# Reshaping a nanobody against gluconokinase

A lysine at the end of a glycine-rich loop is the landmark of this site on gluconokinase from Lipomycetaceae. In kinases of this kind, that motif cradles the phosphates of ATP.

Target sequence: MSHSYTVWVVAGPAGCGKTTVAEFLSKELDAPYVEGDSLHSAENIHKMSIGIALTDDDREPWLKKIVPETFHSIKAQSKPEGQHYGIVTCSALKKKYRDVIRASIRELRDRYGVSVGVRFLFMSMDEEVLLERVRGRQGHYMKESMVASQLRIQELPTVSEIDSVYLNVTHKTPDEVNKLAMQAVRSLP

Starting nanobody: QVQLVESGGGLVQPGGSLRLSCAASGFIFVIRGMNWVRQPPGKGLEWVSGINPPGIETVYADSVEGRFTIIRDNDKKMVYLQMTSLKTEDTAVYYCAKDEFSDGPYGGFDFDHEGQGTQVTVSS

Predicted complex (target, then binder):
């Protein structure tokens, strides 16, 4: 066991079922679930509410909150000694965003002496399936160009990202995805 | 905790009108796309309409386009579905649902419906 506290970031593009998986993991691990969107500043919320995309400068303060705020939620449970988990959703599409999240655990260790690990479950699906969902079999308002753009900017976990597990959800049921998500958690305690 | 509370359903004759309402709480409403989905008797969920966070882009299933209008009120955290020219095939339980989204382009592929829904019955 590397850490007493572990924060799992359920990551990946919109539409891959991050919330469903995060809720499942929260239940199975008896872990608090934090929705990462809840951690945005008032300024970021305003920009998003009027359709203005966030910049990387806008994201950085938010990304720095992901692990510390989730850790606070673990501590609020007041559970006895052992392995403790917290679950948080955050798309974290680029490696540099994941690196900002990773760096936030150093501050916790350096300033408070707290051993907090971070892990990423990066969920994605094949482009063809995502586009099929958009093309109007169910009438979604996400345009094909927006889907393609999101997939172009995503950066799947690299081999050097040893704290990350990639989960392709293409053609999988929610139960299959939940099972694989739990297997990923067990693979990186 | 996320709560979505639907109301406004009822019994109406073909050609009639209804306005459904959805009161939302427990999440940051203004940054989430919102949807109406429905479950016809003995069938699975089908998507009806969606609206982006600012409320300026709307989309509709082919079967309801031109007859239904989705509206949101970000100040009151409400979503509405104005239904006109109702048909018997519109009979269903209607649910309000939020998109899964944290940043980037808006749109929902998996629907999180939390409420009991509201029954719409169209019969002569």
């Amino acid at each position: 066991m590397s850490h007493s506290y572990t924060v799992w970031v359920v990551a990946g593009p919109a539409g891959c079922g991050k919330t469903t998986v995060a809720e499942f993991l929260s239940k199975e691990l008896d872990a608090p679930y934090v929705e990462g969107d809840s951690l945005h500043s008032a300024e970021n919320i305003h920009k998003m509410s009027i359709g203005i995309a966030l910049t990387d400068d806008d994201r950085e303060p938010w990304l720095k909150k992901i692990v510390p705020e989730t850790f606070h939620s673990i501590k609020a449970q007041s559970k006895p000694e052992g392995q403790h988990y917290g679950i948080v959703t955050c798309s974290a599409l680029k490696k540099k965003y994941r690196d900002v999240i990773r760096a936030s655990i150093r501050e916790l260790r350096d300033r408070y002496g707290v051993s907090v690990g971070v892990r990423f479950l990066f969920m994605s699906m094949d482009e063809e399936v995502l586009l099929e969902r958009v093309r109007g079999r169910q009438g979604h308002y996400m345009k094909e160009s927006m889907v393609a753009s999101q997939l172009r900017i995503q950066e799947l976990p690299t081999v050097s990202e040893i704290d990350s597990v990639y989960l392709n959800v293409t053609h999988k049921t929610p139960d299959e995805v939940n099972k694989l998500a739990m297997q990923a958690v067990r693979s990186l305690p | 905790q996320v709560q979505l509370v639907e109301s406004g359903g009822g019994l109406v004759q073909p050609g009639g009108s209804l306005r459904l309402s959805c009161a939302a709480s427990g999440f940051i409403f203004v940054i989430r796309g919102m949807n109406w989905v429905r479950q016809p008797p003995g069938k699975g969920l089908e998507w009806v309409s969606g609206i982006n966070p600012p409320g300026i882009e709307t989309v509709y299933a082919d079967s309801v386009e031109g007859r239904f209008t989705i509206i949101r009120d970000n100040d009151k955290k409400m979503v509405y579905l104005q239904m006109t020219s109702l048909k018997t095939e519109d009979t269903a339980v209607y649910y309000c649902a939020k998109d899964e989204f944290s940043d980037g382009p808006y749109g929902g592929f998996d629907f999180d419906h939390e409420g009991q829904g509201t029954q719409v019955t169209v019969s002569s």

All structures and binding outcomes here come from computation, not experiment. Residues are numbered sequentially along each chain, without an antibody numbering scheme. Each trial makes one replacement in the current lead, the best design so far, and is judged against it.

## Trial 1: S102A

The binder's Ser102 only grazes target Asp37, Met48 and Ser91. With alanine here, the design is a better predicted binder and becomes the current lead.

The pose shifts: Ala102 rests against target Asp37 and Met48, and its backbone hydrogen bonds to that aspartate. Binder Glu100 and Phe101 gain contacts, while some packing on target Tyr141 is lost. A methyl group probably suits the spot beside methionine better than a hydroxyl does.

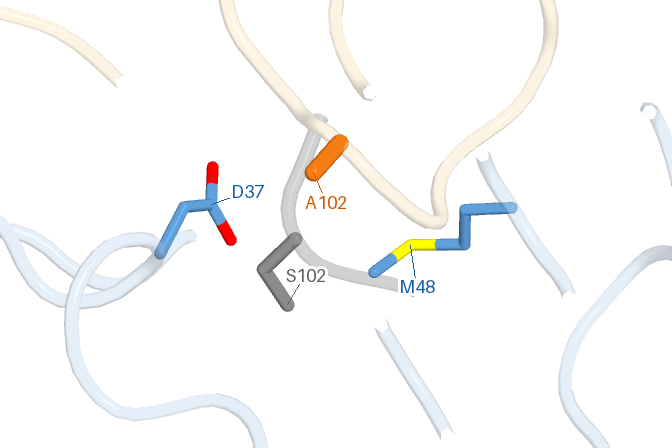
S102A near target Asp37 and Met48, with the old binder overlaid on the new pose, the old side chain gray, the new one orange and target residues blue. The close-ups each come from a single predicted structure, whose polar contacts are dashed; only those that persist from model to model count as bonds in the text.

## Trial 2: V59I

Binder Val59, in faint contact with target Met142, grows by one carbon. Predicted binding is about the same, so valine stays. Ile59 finds no steady partner, which suggests that the extra carbon has little to act on.

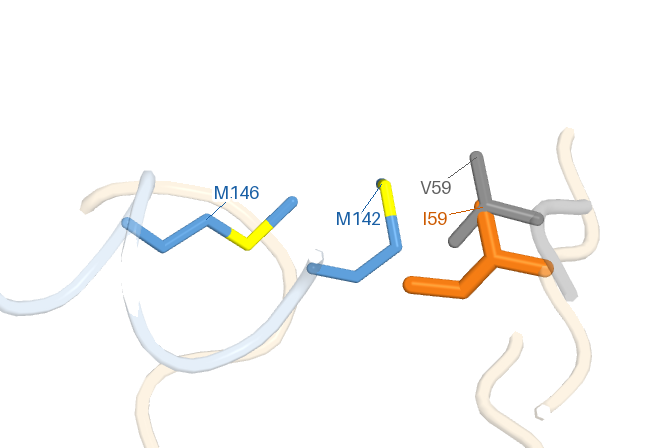
V59I with target Met142 and Met146.

## Trial 3: P53G

Glycine replaces binder Pro53, which lies against target Ser49. The result is a poorer predicted binder, and proline is kept.

Gly53 makes no lasting contact, the pose moves, and binder Asp103 loses its salt bridge to target Arg59. Proline's rigid ring may hold a loop shape that flexible glycine cannot.

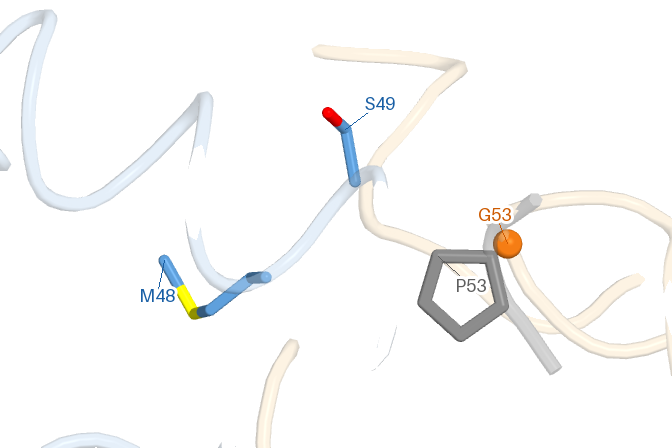
P53G beside target Met48 and Ser49.

## Trial 4: I31L

Binder Ile31 nestles against Ile45 and Met48 on a target helix. Its isomer leucine gives a far poorer predicted binder and is dropped.

No reliable pose emerges, so contacts cannot explain the loss. This patch may be sensitive to where a side chain branches.

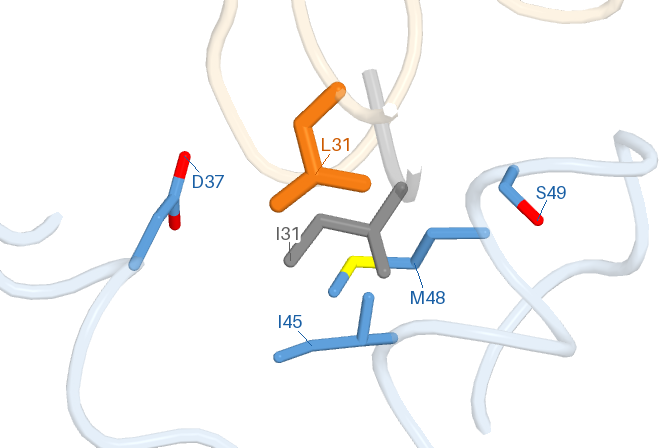
I31L with target Asp37, Ile45, Met48 and Ser49.

## Trial 5: D110Y

Binder Asp110, hydrogen bonded to target Thr19, becomes tyrosine. The variant is neither a better nor a poorer predicted binder, and the current lead stands.

In a shifted pose, Tyr110 leans on target Gly15. New packing may roughly offset the lost hydrogen bond.

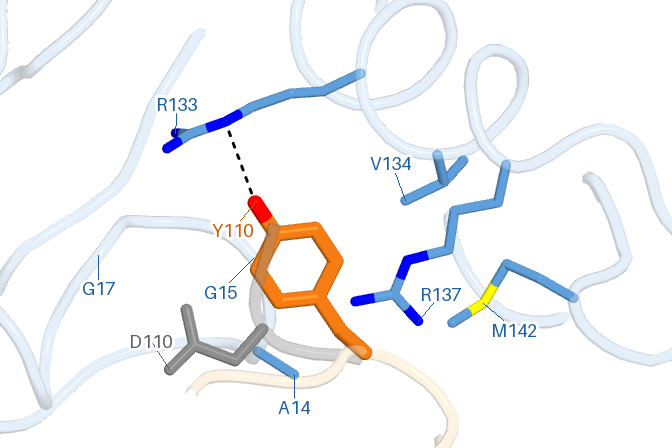
D110Y among target residues including Gly15, Gly17 and Arg133.

## Trial 6: P105M

Methionine takes the place of binder Pro105, which touches target Gln150. This is a poorer predicted binder, so Pro105 remains.

Despite its length, Met105 has no stable contact with the target. The replacement probably gives up both a compact fit and some loop stiffness.

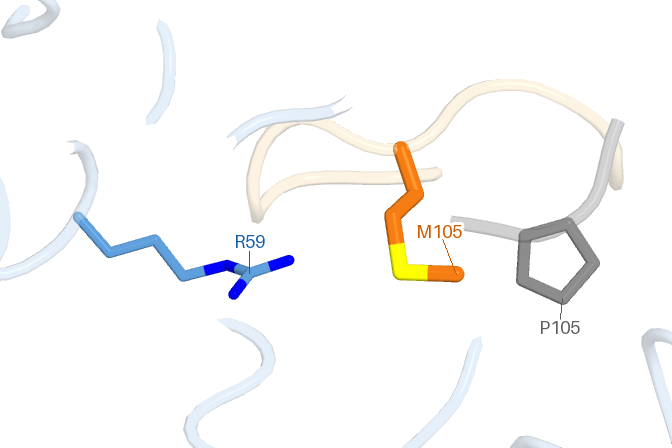
P105M near target Arg59, with the old binder overlaid on the new pose.

## Trial 7: F109E

Binder Phe109 brushes target Gly15 and Lys143. Glutamate here makes a far poorer predicted binder and is not carried forward.

The variant's pose is too uncertain to interpret. One possibility is that the ring supports the binder's own loop, a role that light contact with the target would not reveal.

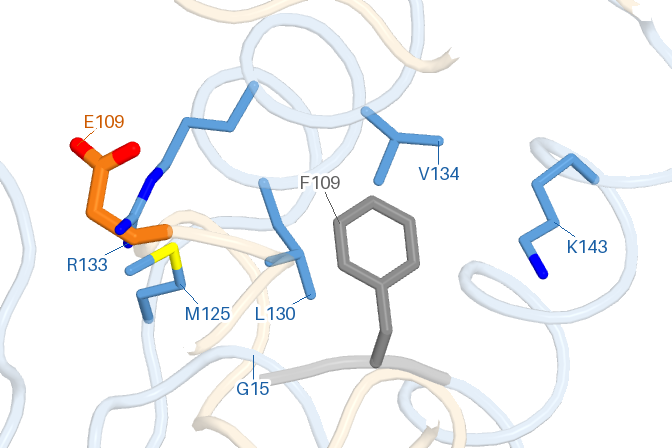
F109E overlaid on the earlier pose, near target Gly15, Arg133, Val134 and Lys143.

## Trial 8: Y106I

Binder Tyr106, which rests on target Met146, becomes isoleucine. The design is a far better predicted binder and takes over as the current lead.

Ile106 only skims target Met142, Met146 and Val147, so its own contacts hardly explain so large a gain. Elsewhere, binder Phe101 reaches target Cys90 and binder Asp110 meets target Gly17. Removing a bulky ring may let the whole loop settle.

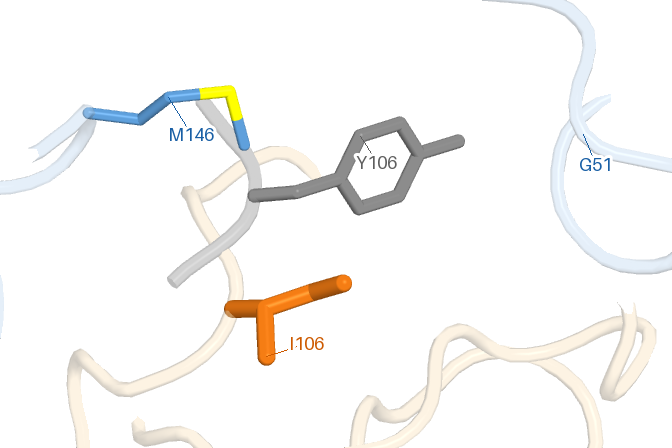
Y106I with target Gly51 and Met146.

## Trial 9: F101D

Binder Phe101 sits against target Ala14, Lys18, Cys90 and Ser91. Aspartate in its place yields a better predicted binder, which becomes the current lead.

Asp101 forms a salt bridge with target Lys18 and hydrogen bonds to Ser91 and the Ala14 backbone. Binder Glu100 and Gly108 also gain hydrogen bonds to the glycine-rich loop. A carboxylate plausibly mimics phosphate here, outweighing repulsion from nearby target Asp37.

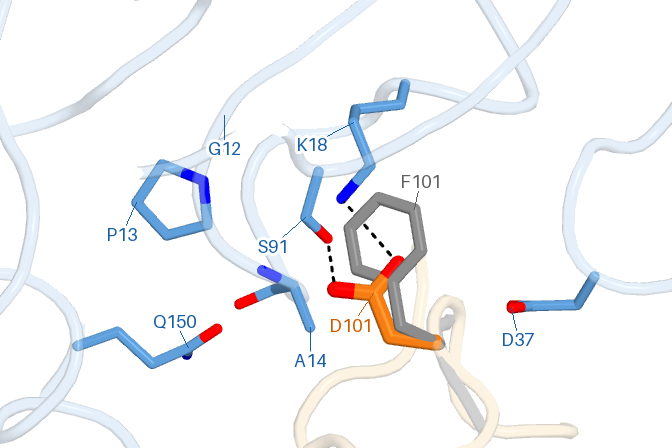
F101D among target Ala14, Lys18, Asp37 and Ser91.

## Trial 10: E100D

Binder Glu100 hydrogen bonds along the target backbone from Gly15 to Thr19 and pairs with the charge of Lys18. Shortening it to aspartate produces a poorer predicted binder, so glutamate stays.

Asp100 keeps only the packing on target Ala14 and the bond to Gly15. The charge is unchanged, but the shorter side chain apparently cannot carry it deep enough into the loop.

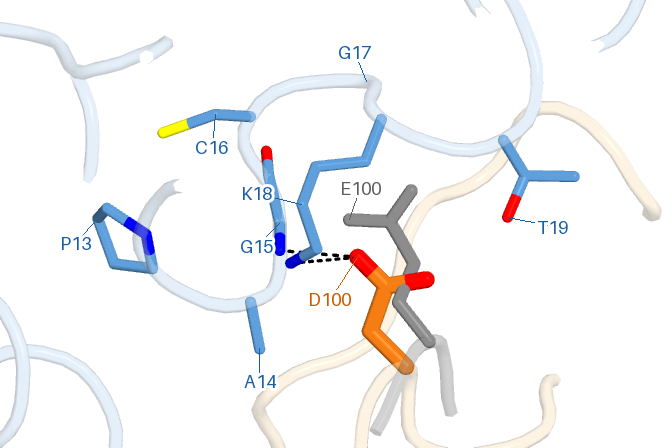
E100D beside the target stretch from Pro13 to Thr19.

## Trial 11: I31V

Binder Ile31, still against target Ile45 and Met48, loses a methyl group. The valine variant is a poorer predicted binder and is set aside.

Val31 touches the same partners, perhaps less snugly. Farther away, binder His113 loses its hold on target Thr19 and Glu23, and binder Glu114 nears the like charge of Glu23. Taken with the leucine result, this suggests that both size and branching matter.

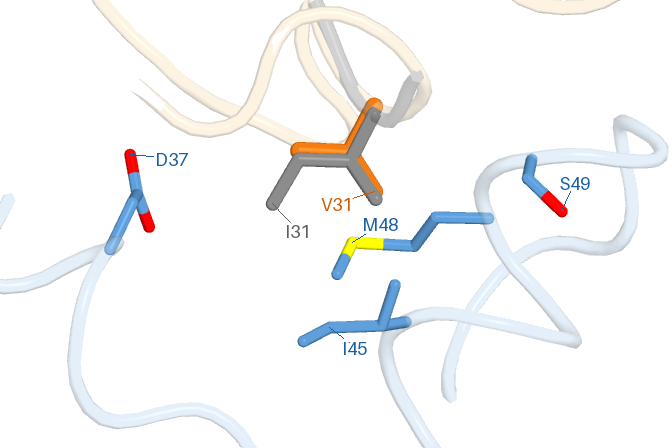
I31V with target Asp37, Ile45, Met48 and Ser49.

## Trial 12: I106F

Phenylalanine replaces binder Ile106, now in glancing contact with target Val147. A poorer predicted binder results, and isoleucine is retained.

Phe106 lies against target Lys143, while binder Glu100 loses a hydrogen bond to target Thr19. Both tyrosine and phenylalanine trail isoleucine, so the likely drawback is the aromatic ring itself.

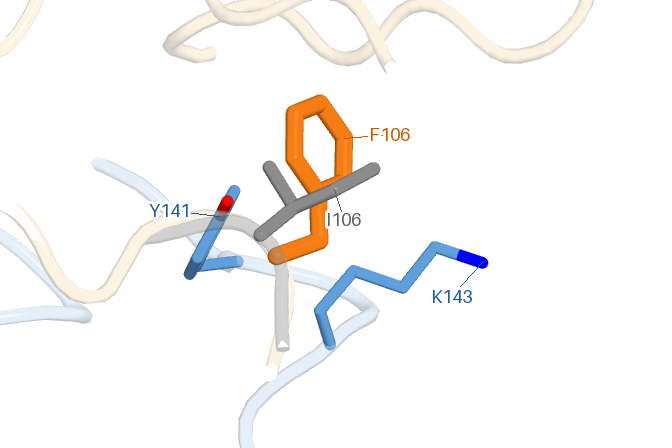
I106F near target Tyr141 and Lys143.

## Trial 13: A102S

Binder Ala102, which contacts target Asp37 and Met48, returns to serine. The reversal is a poorer predicted binder, leaving alanine in place.

Ser102 keeps those contacts and even adds a hydrogen bond to target Asp37, though binder Trp47 parts from target Val134. The new bond may not repay the cost of stripping water from the hydroxyl.

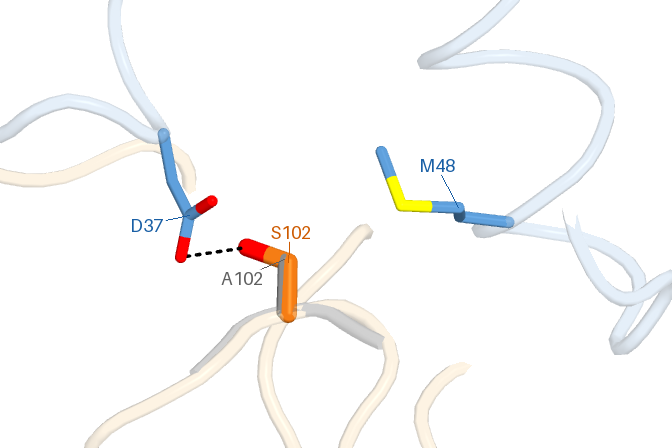
A102S beside target Asp37 and Met48.

## Trial 14: V59Y

In the current lead, binder Val59 touches target Lys143. Tyrosine makes a comparable predicted binder and is not adopted.

Tyr59 hydrogen bonds to target Gln138 and lies against it and Met146. These contacts seem to be worth about as much as the one they replace.

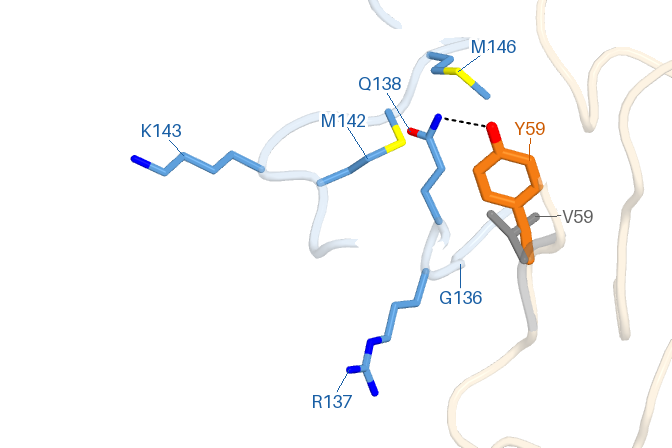
V59Y among target residues including Gln138, Lys143 and Met146.

## Trial 15: D110Q

Binder Asp110 now rests on target Gly17 and Thr19 and hydrogen bonds to both the backbone and side chain of Thr20. With glutamine, the design is a poorer predicted binder, so aspartate stays.

Gln110 still reaches target Gly17 and the Thr20 side chain but loses the backbone bond, and binder Glu100 gives up part of its grip. A short carboxylate probably fits this helix start more closely.

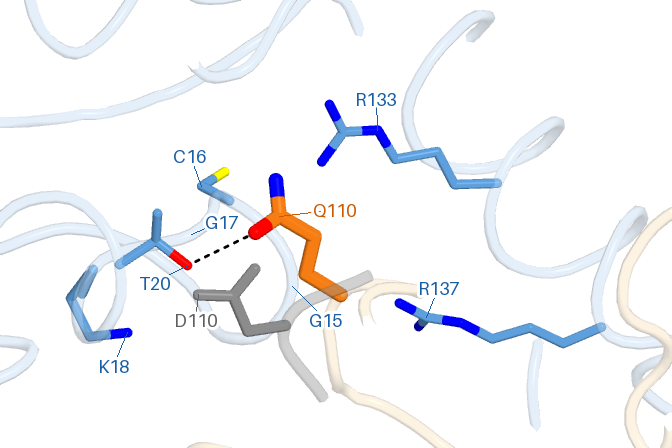
D110Q near target Gly17, Lys18, Thr20 and Arg133.

## Trial 16: D110H

Histidine is next at binder Asp110, the hydrogen bond partner of target Thr20. It too gives a poorer predicted binder, and the current lead is unchanged.

The pose shifts, and His110 retains only the contact with target Gly17. Losing the Thr20 bonds is a likely cause. Tyrosine's neutral result comes from an earlier lead that lacks those bonds, so a position's tolerance may change with its surroundings.

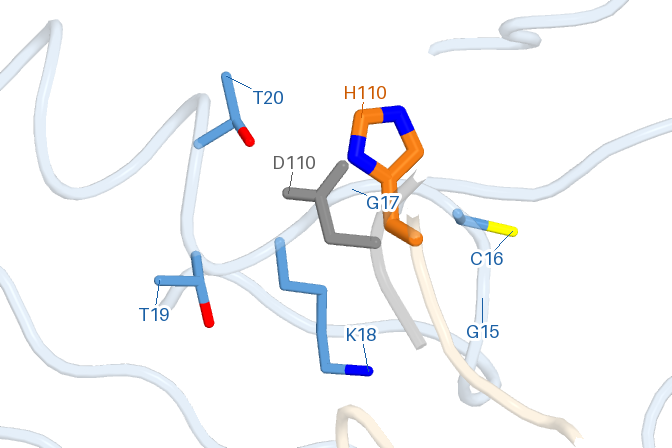
D110H beside the target stretch from Gly15 to Thr20.

## Trial 17: V59E

Glutamate replaces binder Val59 next to target Lys143. This variant is a poorer predicted binder and is discarded.

Glu59 does form a salt bridge with that lysine, but binder Trp47 and Glu100 each lose contact elsewhere. Since isoleucine and tyrosine are tolerated, charge is a likelier problem than size: an ion pair does not always make up for lost hydration.

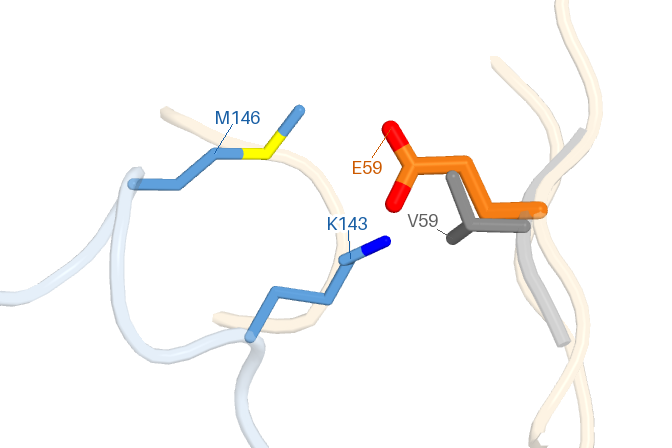
V59E with target Lys143 and Met146.

## Trial 18: P53V

Binder Pro53, now just within reach of target Met48 and Ser49, becomes valine. The outcome is a poorer predicted binder, so proline stays.

Val53 contacts target Ser49, but neighboring binder Pro54 no longer does. With glycine also falling short, proline's contribution is probably the shape it gives the backbone.

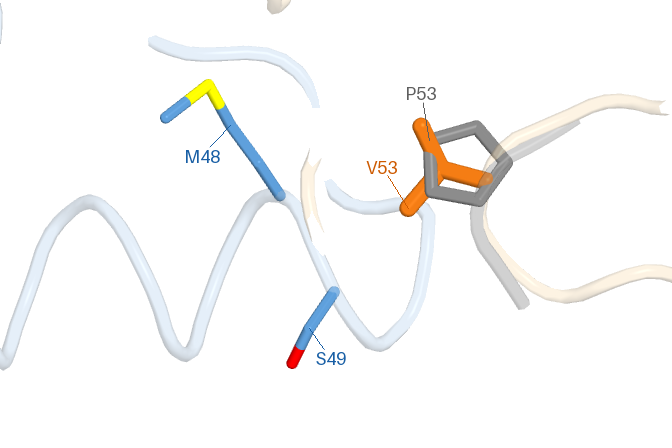
P53V beside target Met48 and Ser49.

## The final design: S102A+Y106I+F101D

The best design overall is the lead from trial 9. It is a far better predicted binder than the starting nanobody, and its interface is modelled with confidence.

Final sequence: QVQLVESGGGLVQPGGSLRLSCAASGFIFVIRGMNWVRQPPGKGLEWVSGINPPGIETVYADSVEGRFTIIRDNDKKMVYLQMTSLKTEDTAVYYCAKDEDADGPIGGFDFDHEGQGTQVTVSS

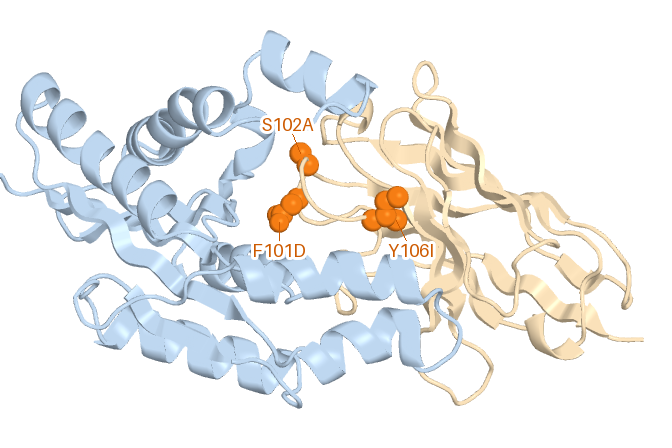
The whole final complex, with the target pale blue, the binder pale orange and the side chains of S102A+Y106I+F101D as orange spheres.

## What this target wants from a binder

The predictions favor well-placed acidic side chains around target Lys18 and the glycine-rich loop. On the binder, that means glutamate at 100 for its reach along the loop backbone, aspartate at 101 facing target Lys18 and Ser91, and aspartate at 110 against target Thr20. Salt bridges flank this center in the model, from binder Arg32 to target Glu35 and Asp37, from binder Lys98 to target Glu35, and from binder Asp103 to target Arg59, though no trial tests them directly.

Around target Met48, the predictions favor closely fitted nonpolar groups, with isoleucine at binder position 31 and alanine at 102. They also prefer isoleucine to an aromatic ring at 106, and favor keeping binder Pro53, Pro105 and Phe109, probably for loop shape. Binder position 59 accepts the larger uncharged residues tried, without benefit.

For predicted affinity, the binder changes to avoid are shortening Glu100, reshaping Ile31, adding a hydroxyl at 102, exchanging Asp110 for glutamine or histidine, and placing glutamate at 59 or 109. Added negative charge appears to pay where the target offers both a positive partner and hydrogen bond donors arranged to receive it.